# Substitutions in a minibinder against GDP-mannose pyrophosphatase

The target is a GDP-mannose pyrophosphatase from an unclassified Planctomycetota bacterium, or possibly one domain of it: MAPKDGSFRVVASREVFRGRVFRVVNKDLSLSNGRRATWNVIEHPGACSIVARFEDGDVLLLRQLRPATGETLWEIPAGTLEKGESPLDTAKREIVEETGYRARRWKKLREFYTVPGFCNEYMHVFLATDLSPATAERDADEVIRAVRVPFARALRMIDRGEIRDAKTIVGLLALRE

The starting design is a 63-residue minibinder: DERESEERSLRGLLAFSKAMLAAYEDELANAGGNERKRKLAQEVIEDLKALIEKIQEWLEEFQ

Predicted structure:
Amino acid sequence: MAPKDGSFRVVASREVFRGRVFRVVNKDLSLSNGRRATWNVIEHPGACSIVARFEDGDVLLLRQLRPATGETLWEIPAGTLEKGESPLDTAKREIVEETGYRARRWKKLREFYTVPGFCNEYMHVFLATDLSPATAERDADEVIRAVRVPFARALRMIDRGEIRDAKTIVGLLALRE
Amino acid sequence: DERESEERSLRGLLAFSKAMLAAYEDELANAGGNERKRKLAQEVIEDLKALIEKIQEWLEEFQ
């Protein structure tokens, strides 16, 4: 890696599109070779995902319809940060909504850019433990979509290519240690 | 050339935006009865459709 020779500087930045959730920014770059380039990137509010682990080691996974891949994928719960939410606030909301569990203990596992070639979406992966049903009263009316999977089995599913979602792989592998 | 760089970036953004659109259509399908998630997904879908249209307009200037 030659960071100095491969480096760039943003010399101008302007918003060229604004939606309700994201915006697009045009960036004029000055490259290390003296050339100029123009890039359009999506600015995203950020995201979180949750590895929810029971005391016996089971983790919670969802089956997600992903027509873009032609598949239904195994994924950990995840969601987009909303206005005024920290990543942890989002994670606490999403775990309840997607699994019906709440957690009393939280730890940051990993952070990363999901698609830095096009978008600055930044993923925050949390470990959630000390799980309990969120509300017995409310959960009676809600559809629970989460499946408990033994952790060793989840790791084998990664090895066999049955789990192919990036944030899920990152989160589960972070726990292997 | 700056024009080639911009065109390449816009074509990449177009492809990515179409992939995001498909992903959020998936999110809408997975929202179930959760009104908050459904509304958010619908808003993102509308934004992406508008953006895709804009990118296509911008790319016409490179024909």

The binder lays two helices against the target. Helix 1 runs along the target strand bearing Thr38, Asn40 and Ile42, passes Phe118 and Cys119, and reaches Arg66 and Pro67. Helix 2 begins beside the target's acidic Glu82, Glu94, Glu97 and Glu98, then follows a largely hydrophobic stretch from Val16 to Val24, whose loop carries Arg20, Val21 and Phe22.

All structures and binding outcomes here come from computation, not measurement. Each trial makes substitutions in the best design so far, called the reference, and is compared with it.

1. With Asp1Glu and Leu10Gln, predicted association with the target seems to hold. At the binder's N-terminus, Asp1 has no lasting partner, while the longer Glu1 forms a salt bridge with target Arg35. Position 10 in helix 1 only grazes target Asn40 as either residue. An ion pair at a chain end may be worth little, and neither substitution is kept.

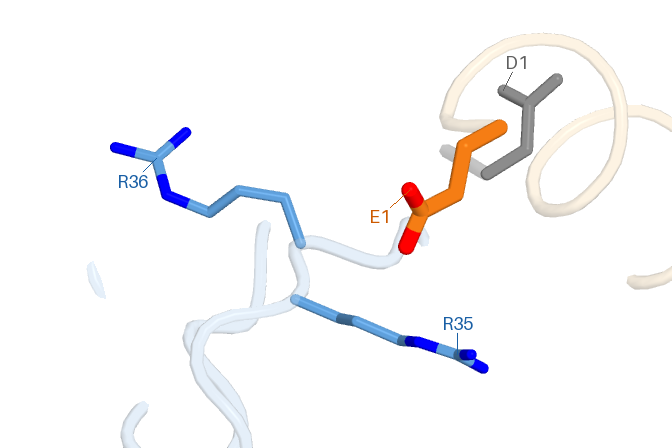
Asp1Glu near target Arg35 and Arg36, with the old side chain gray, the new one orange and target residues blue. Throughout, dashed lines are the polar contacts of just the one model drawn; the text counts only contacts that most of the models share.

2. Met20Ala, Ala22Val, Asp26Trp and Asp47Tyr come together, and predicted binding worsens greatly. In the reference, Met20 and Ala22 hardly reach the target, Asp26 rests against target Arg66 and Pro67, and Asp47 hydrogen-bonds to the backbone of target Arg20 and Val21. The variant cannot be placed reliably and is dropped. Large aromatic rings may not fit where the aspartates sit, but no single substitution can be blamed.

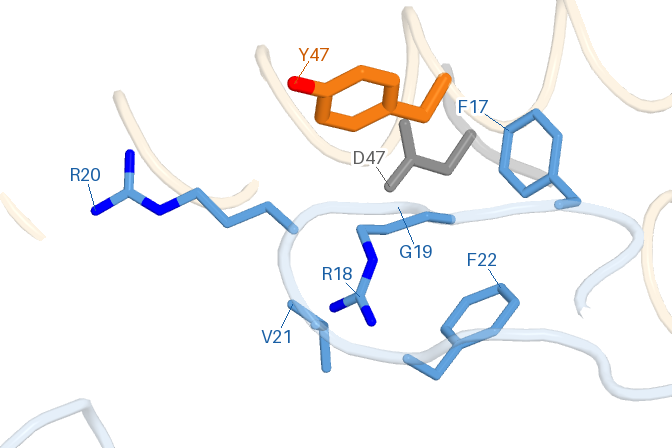
Asp47Tyr beside the target segment from Phe17 to Phe22.

3. Of the reference and the Glu46Ser variant, neither is predicted to be the better binder. Glu46 in helix 2 forms a salt bridge with target Arg20, whereas serine makes no stable contact. That bridge appears dispensable, and the reference stays.

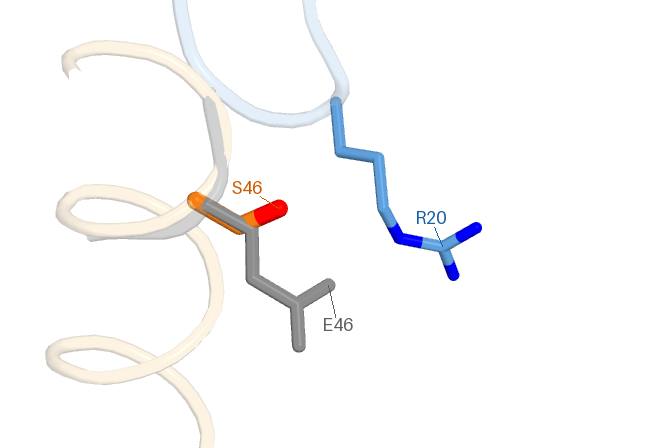
Glu46Ser beside target Arg20.

4. In the modelled complex, the Gly32Asp variant binds about as favorably as the reference. Gly32, in the loop between the binder's helices, has no regular partner, and aspartate only brushes target Glu142 and Val143. The position seems peripheral, and glycine remains.

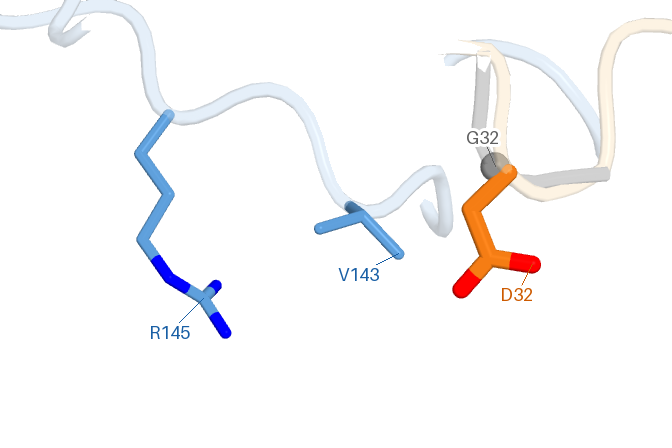
Gly32Asp with target Val143 and Arg145.

5. For Glu6Leu with Met20Ile, computed binding is weakened relative to the reference. In helix 1, Glu6 originally lies against target Thr38, and Met20 lightly touches target Ile42. The variant has no dependable modelled position, so contacts cannot explain the loss or assign it to either substitution. Both are discarded.

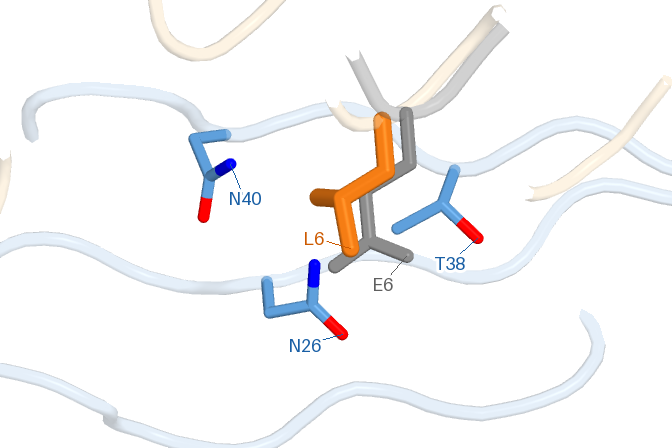
Glu6Leu with target Asn26, Thr38 and Asn40.

6. Glu2Arg is evaluated for its effect on binding, and the prediction is neutral. Both side chains lie against target Arg36 from the start of helix 1. The new arginine gains a salt bridge with target Asp28 but brings its positive charge close to that of target Arg36. The effects may cancel, and Glu2 stays.

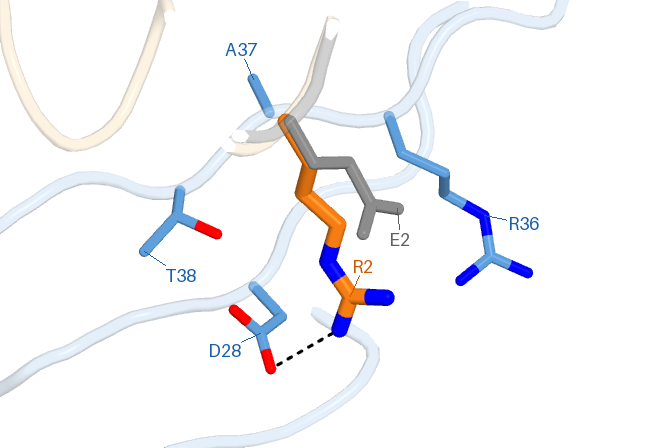
Glu2Arg with target Asp28, Arg36, Ala37 and Thr38.

7. With Phe16Tyr, modelled binding seems unchanged. Either ring extends from helix 1 onto target Ile42, Val115, Phe118 and Cys119. This hydrophobic patch appears to accept the added hydroxyl without rewarding it, and tyrosine is not adopted.

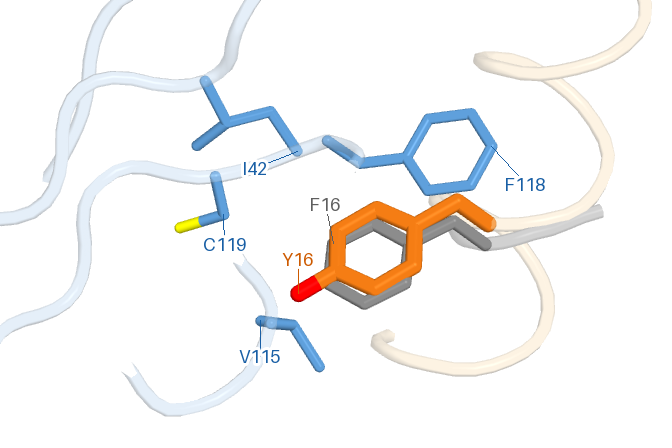
Phe16Tyr against target Ile42, Val115, Phe118 and Cys119.

8. Glu27Asp and Glu43Gln are made together, and predicted binding improves. In helix 1, Glu27 scarcely reaches target Arg66, while the shorter Asp27 forms a salt bridge with it. In helix 2, position 43 loses its charge but still lies against target Arg20. Binder Asn30 and Leu40 gain contacts with target Leu65 and Val21, respectively, while binder Lys37 stops packing against target Glu97. A better-placed carboxylate is a plausible cause of the gain, though neither substitution is tested alone. Both enter the new reference.

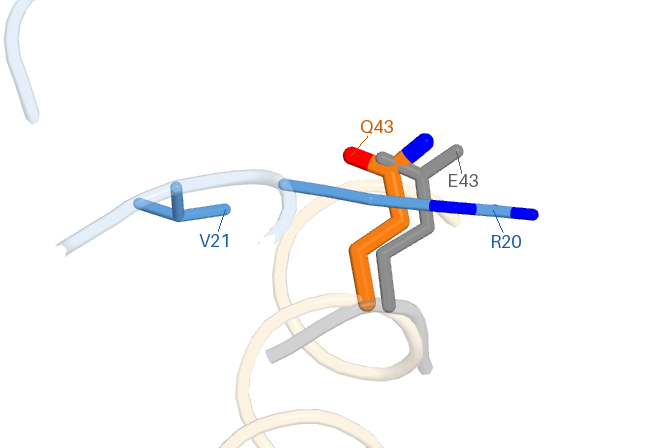
Glu43Gln beside target Arg20 and Val21.

9. Between the reference and the variant with Asp26Glu and Leu48Asp, the better predicted binder is the reference, by far. Its Asp26 sits against target Arg66 and Pro67 and hydrogen-bonds to the backbone of Ala68, while its Leu48 meets target Phe22. No trustworthy arrangement emerges for the variant, which is set aside. Burying a carboxylate against a phenyl ring is probably costly, although the longer residue at 26 may contribute.

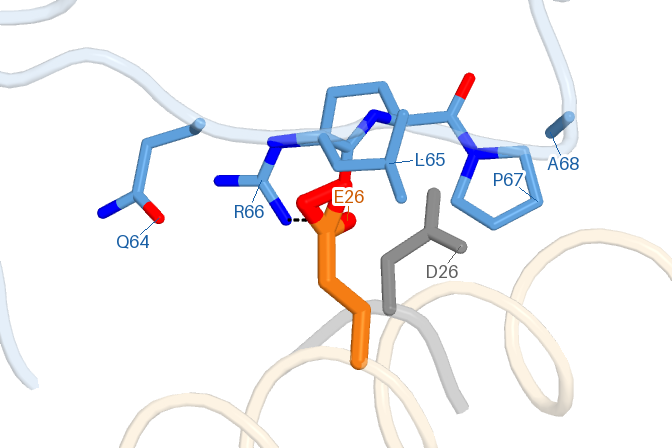
Asp26Glu beside the target segment from Gln64 to Ala68.

10. The Ala50Phe variant is computed to bind about as well as the reference. Both residues contact target Phe17 from helix 2. Nearby, binder Asp47 gains contact with Phe17 but loses its packing against target Arg20 and its hydrogen bond to the backbone of Val21. This shift may offset any benefit of the larger ring, and the reference is unchanged.

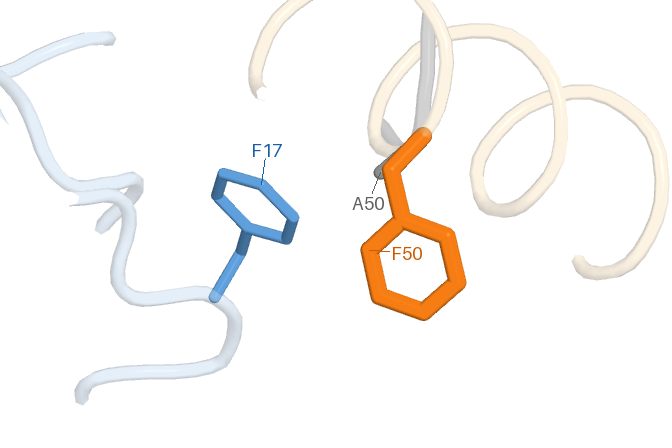
Ala50Phe beside target Phe17.

11. For Asp26Glu with Asp47Glu, the prediction is weaker binding than the reference. Glu26 adds contact with target Leu65 and a salt bridge with Arg66, but gives up the backbone hydrogen bond to Ala68. Glu47 loses contact with target Phe22 and the backbone hydrogen bond to Val21. Binder Lys37, Leu40 and Ala50 also lose packing. Since charge is preserved, side-chain length seems to matter at one or both positions. Both aspartates stay.

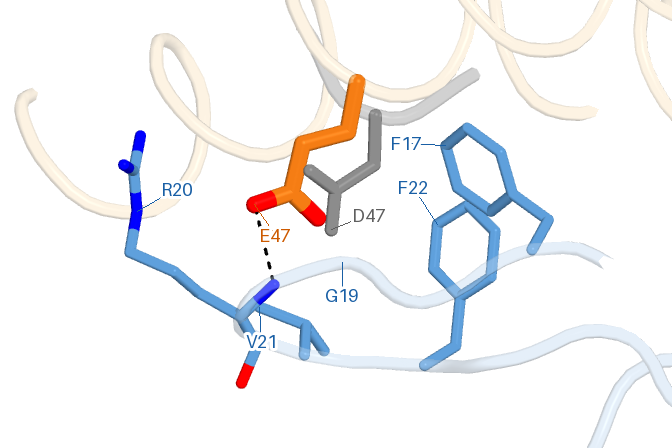
Asp47Glu with target Phe17, Gly19, Arg20, Val21 and Phe22.

12. Val44Phe is assessed, and its predicted effect on binding is strongly favorable. From the middle of helix 2, valine reaches only target Val21. Phenylalanine keeps that contact and extends to target Phe22, His44, Pro45 and Thr80, apparently filling a hollow that valine leaves open. Helix 1 also gains contacts with target Asn40 and Ile42, while binder Leu40 leaves target Val21. This variant becomes the reference.

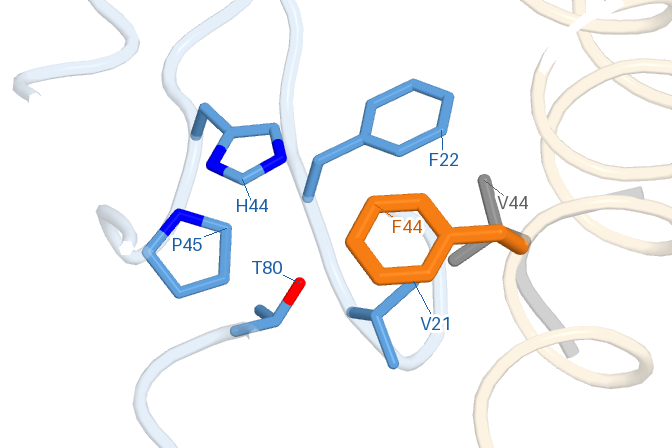
Val44Phe among target Val21, Phe22, His44, Pro45 and Thr80.

13. With Asp26Leu, predicted association seems to deteriorate sharply. Leucine keeps contact with target Pro67 but trades Arg66 for Leu65. Other parts of helix 1 let go as well: binder Asp27 loses its salt bridge with target Arg66, binder Tyr24 its hydrogen bond to target His44, and binder Met20 its contact with target Ile42. A bulkier, nonpolar side chain here may displace the helix. Asp26 is retained.

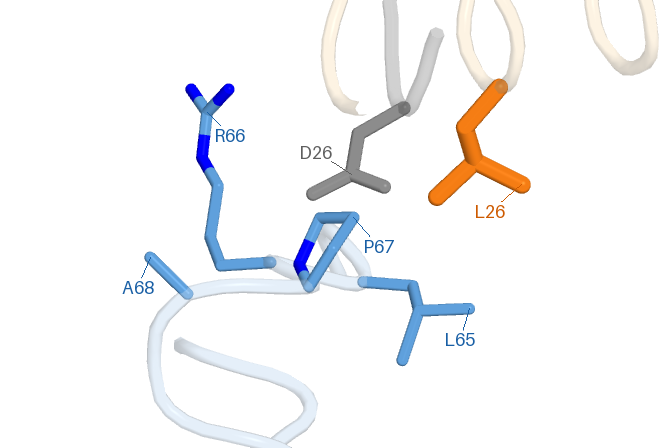
Asp26Leu with target Leu65, Arg66, Pro67 and Ala68.

14. Phe16Ala, Glu35Lys, Leu48Phe and Ala50Glu come together, and computed binding improves. Ala16 keeps only target Phe118 from the patch the ring covered, but binder Met20 now meets target Phe118 and Cys119, and binder Leu13 reaches target Val24. In helix 2, Phe48 contacts target Ile42 as well as Phe22, and Glu50 adds a salt bridge with target Arg20 while staying against Phe17. Position 35, previously without a steady partner, just skims target Asp139. Neighboring hydrophobic residues may take over the work of the lost ring, but the credit cannot be divided. All four substitutions pass into the new reference.

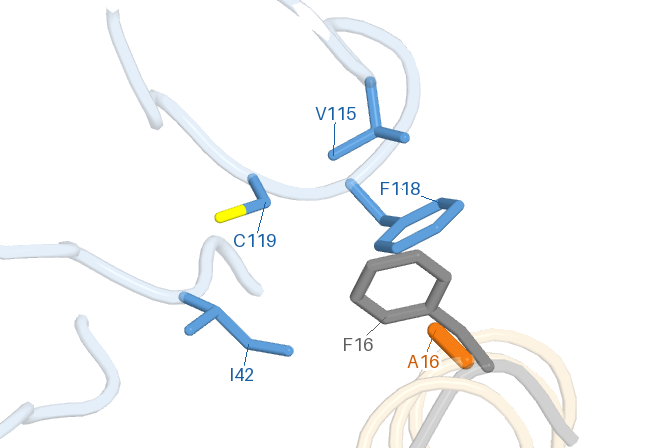
Phe16Ala with target Ile42, Val115, Phe118 and Cys119.

15. Of the reference and the variant with Leu13Met, Tyr24Val, Asp47Leu and Glu50Pro, the reference is predicted to bind far better. Its Leu13 lies against target Val24, Asn40 and Ile42, its Tyr24 hydrogen-bonds to target His44, and its Asp47 and Glu50 both pair with target Arg20. The variant yields no reliable complex and is dropped. Its side chains cannot supply those polar interactions, and proline may disrupt helix 2, but the causes are not separable.

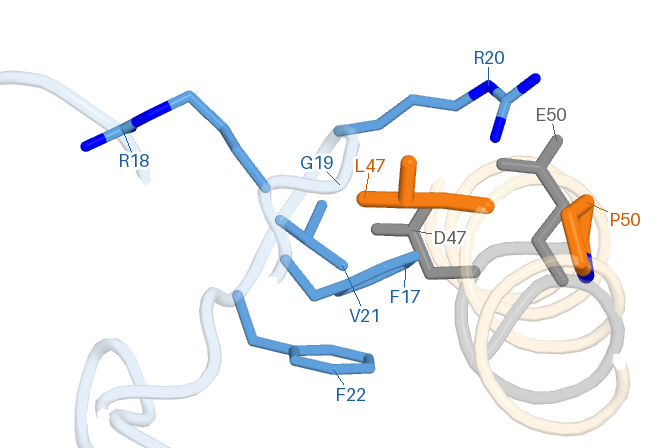
Asp47Leu and Glu50Pro, with the variant laid onto the earlier design's pose, beside target Phe17 to Phe22.

16. In the modelled complex, the Phe44Leu variant binds much less favorably than the reference. Leucine still touches target Val21 and Phe22 but falls short of His44, Pro45 and Thr80. Taken with the original valine, this suggests that hydrophobicity alone is insufficient and that the site rewards the ring's reach. Phe44 stays.

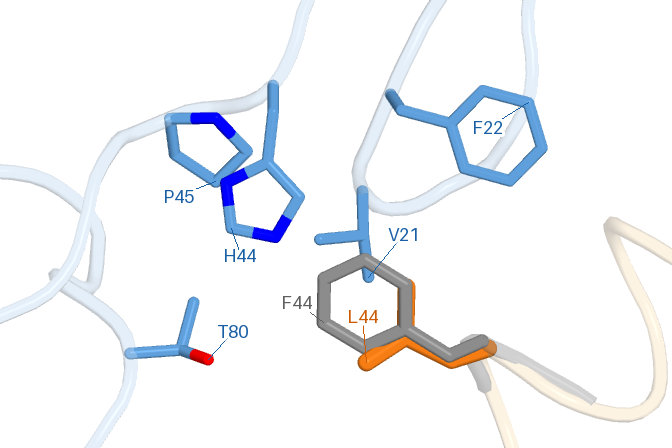
Phe44Leu among target Val21, Phe22, His44, Pro45 and Thr80.

17. Asp26Ser and Glu46Asp are evaluated together, and the predicted effect on binding is neutral. Asp26 rests against target Pro67 in this reference, whereas Ser26 hydrogen-bonds to target Arg66 and the backbone of Leu65. Shortening binder Glu46 loses its salt bridge with target Arg20, a loss also tolerated in trial 3. Position 26 may need to be small and polar more than it needs a charge. The reference stands.

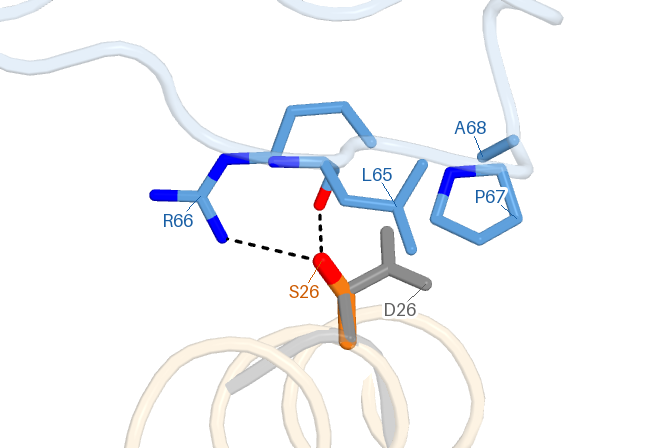
Asp26Ser with target Leu65, Arg66, Pro67 and Ala68.

The best design overall comes from trial 14 and carries Phe16Ala, Glu27Asp, Glu35Lys, Glu43Gln, Val44Phe, Leu48Phe and Ala50Glu. It is predicted to bind far better than the starting design, and its interface is modelled with confidence.

Its sequence is: DERESEERSLRGLLAASKAMLAAYEDDLANAGGNKRKRKLAQQFIEDFKELIEKIQEWLEEFQ

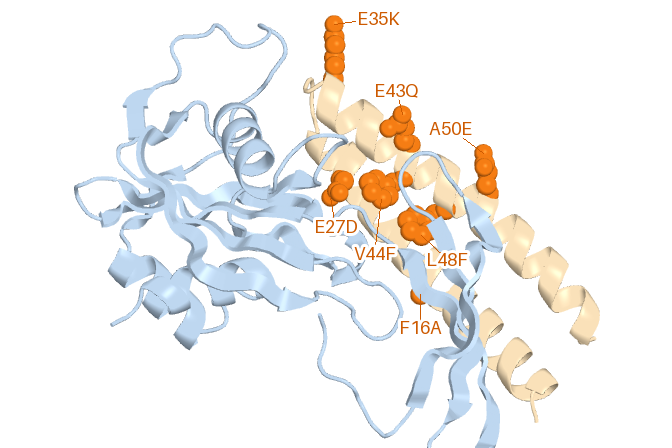
The whole final complex, with the target pale blue, the binder pale orange and side chains that differ from the start as orange spheres.

Against this target, the predictions most clearly favor a large aromatic side chain at binder position 44, where phenylalanine spans from target Val21 and Phe22 to His44, Pro45 and Thr80. Binder Phe48 and Leu51 continue the hydrophobic face around target Phe22, while binder Leu13, Ala16 and Met20 cover the surface around target Ile42 and Phe118. The substitutions at 16 and 48 are supported only as part of a group.

Around that core, the predictions favor short polar side chains: aspartate, or apparently serine, at binder position 26, Asp27 facing target Arg66, and Asp47 against the backbone of the target's Arg20 loop. The evidence for 27 and 47 comes from combined substitutions. Binder Arg36 and Lys37 complement the target's glutamates, and binder Ser5 and Ser9 hydrogen-bond to its strand backbone, though none of these is varied. Binder positions 1, 2, 10, 32 and 46 appear indifferent to the changes tried.

The predictions argue against a smaller aliphatic residue at binder position 44 and against leucine at 26. With less certainty, they also disfavor a charge at 48, a longer or nonpolar replacement for Asp47, and proline within helix 2.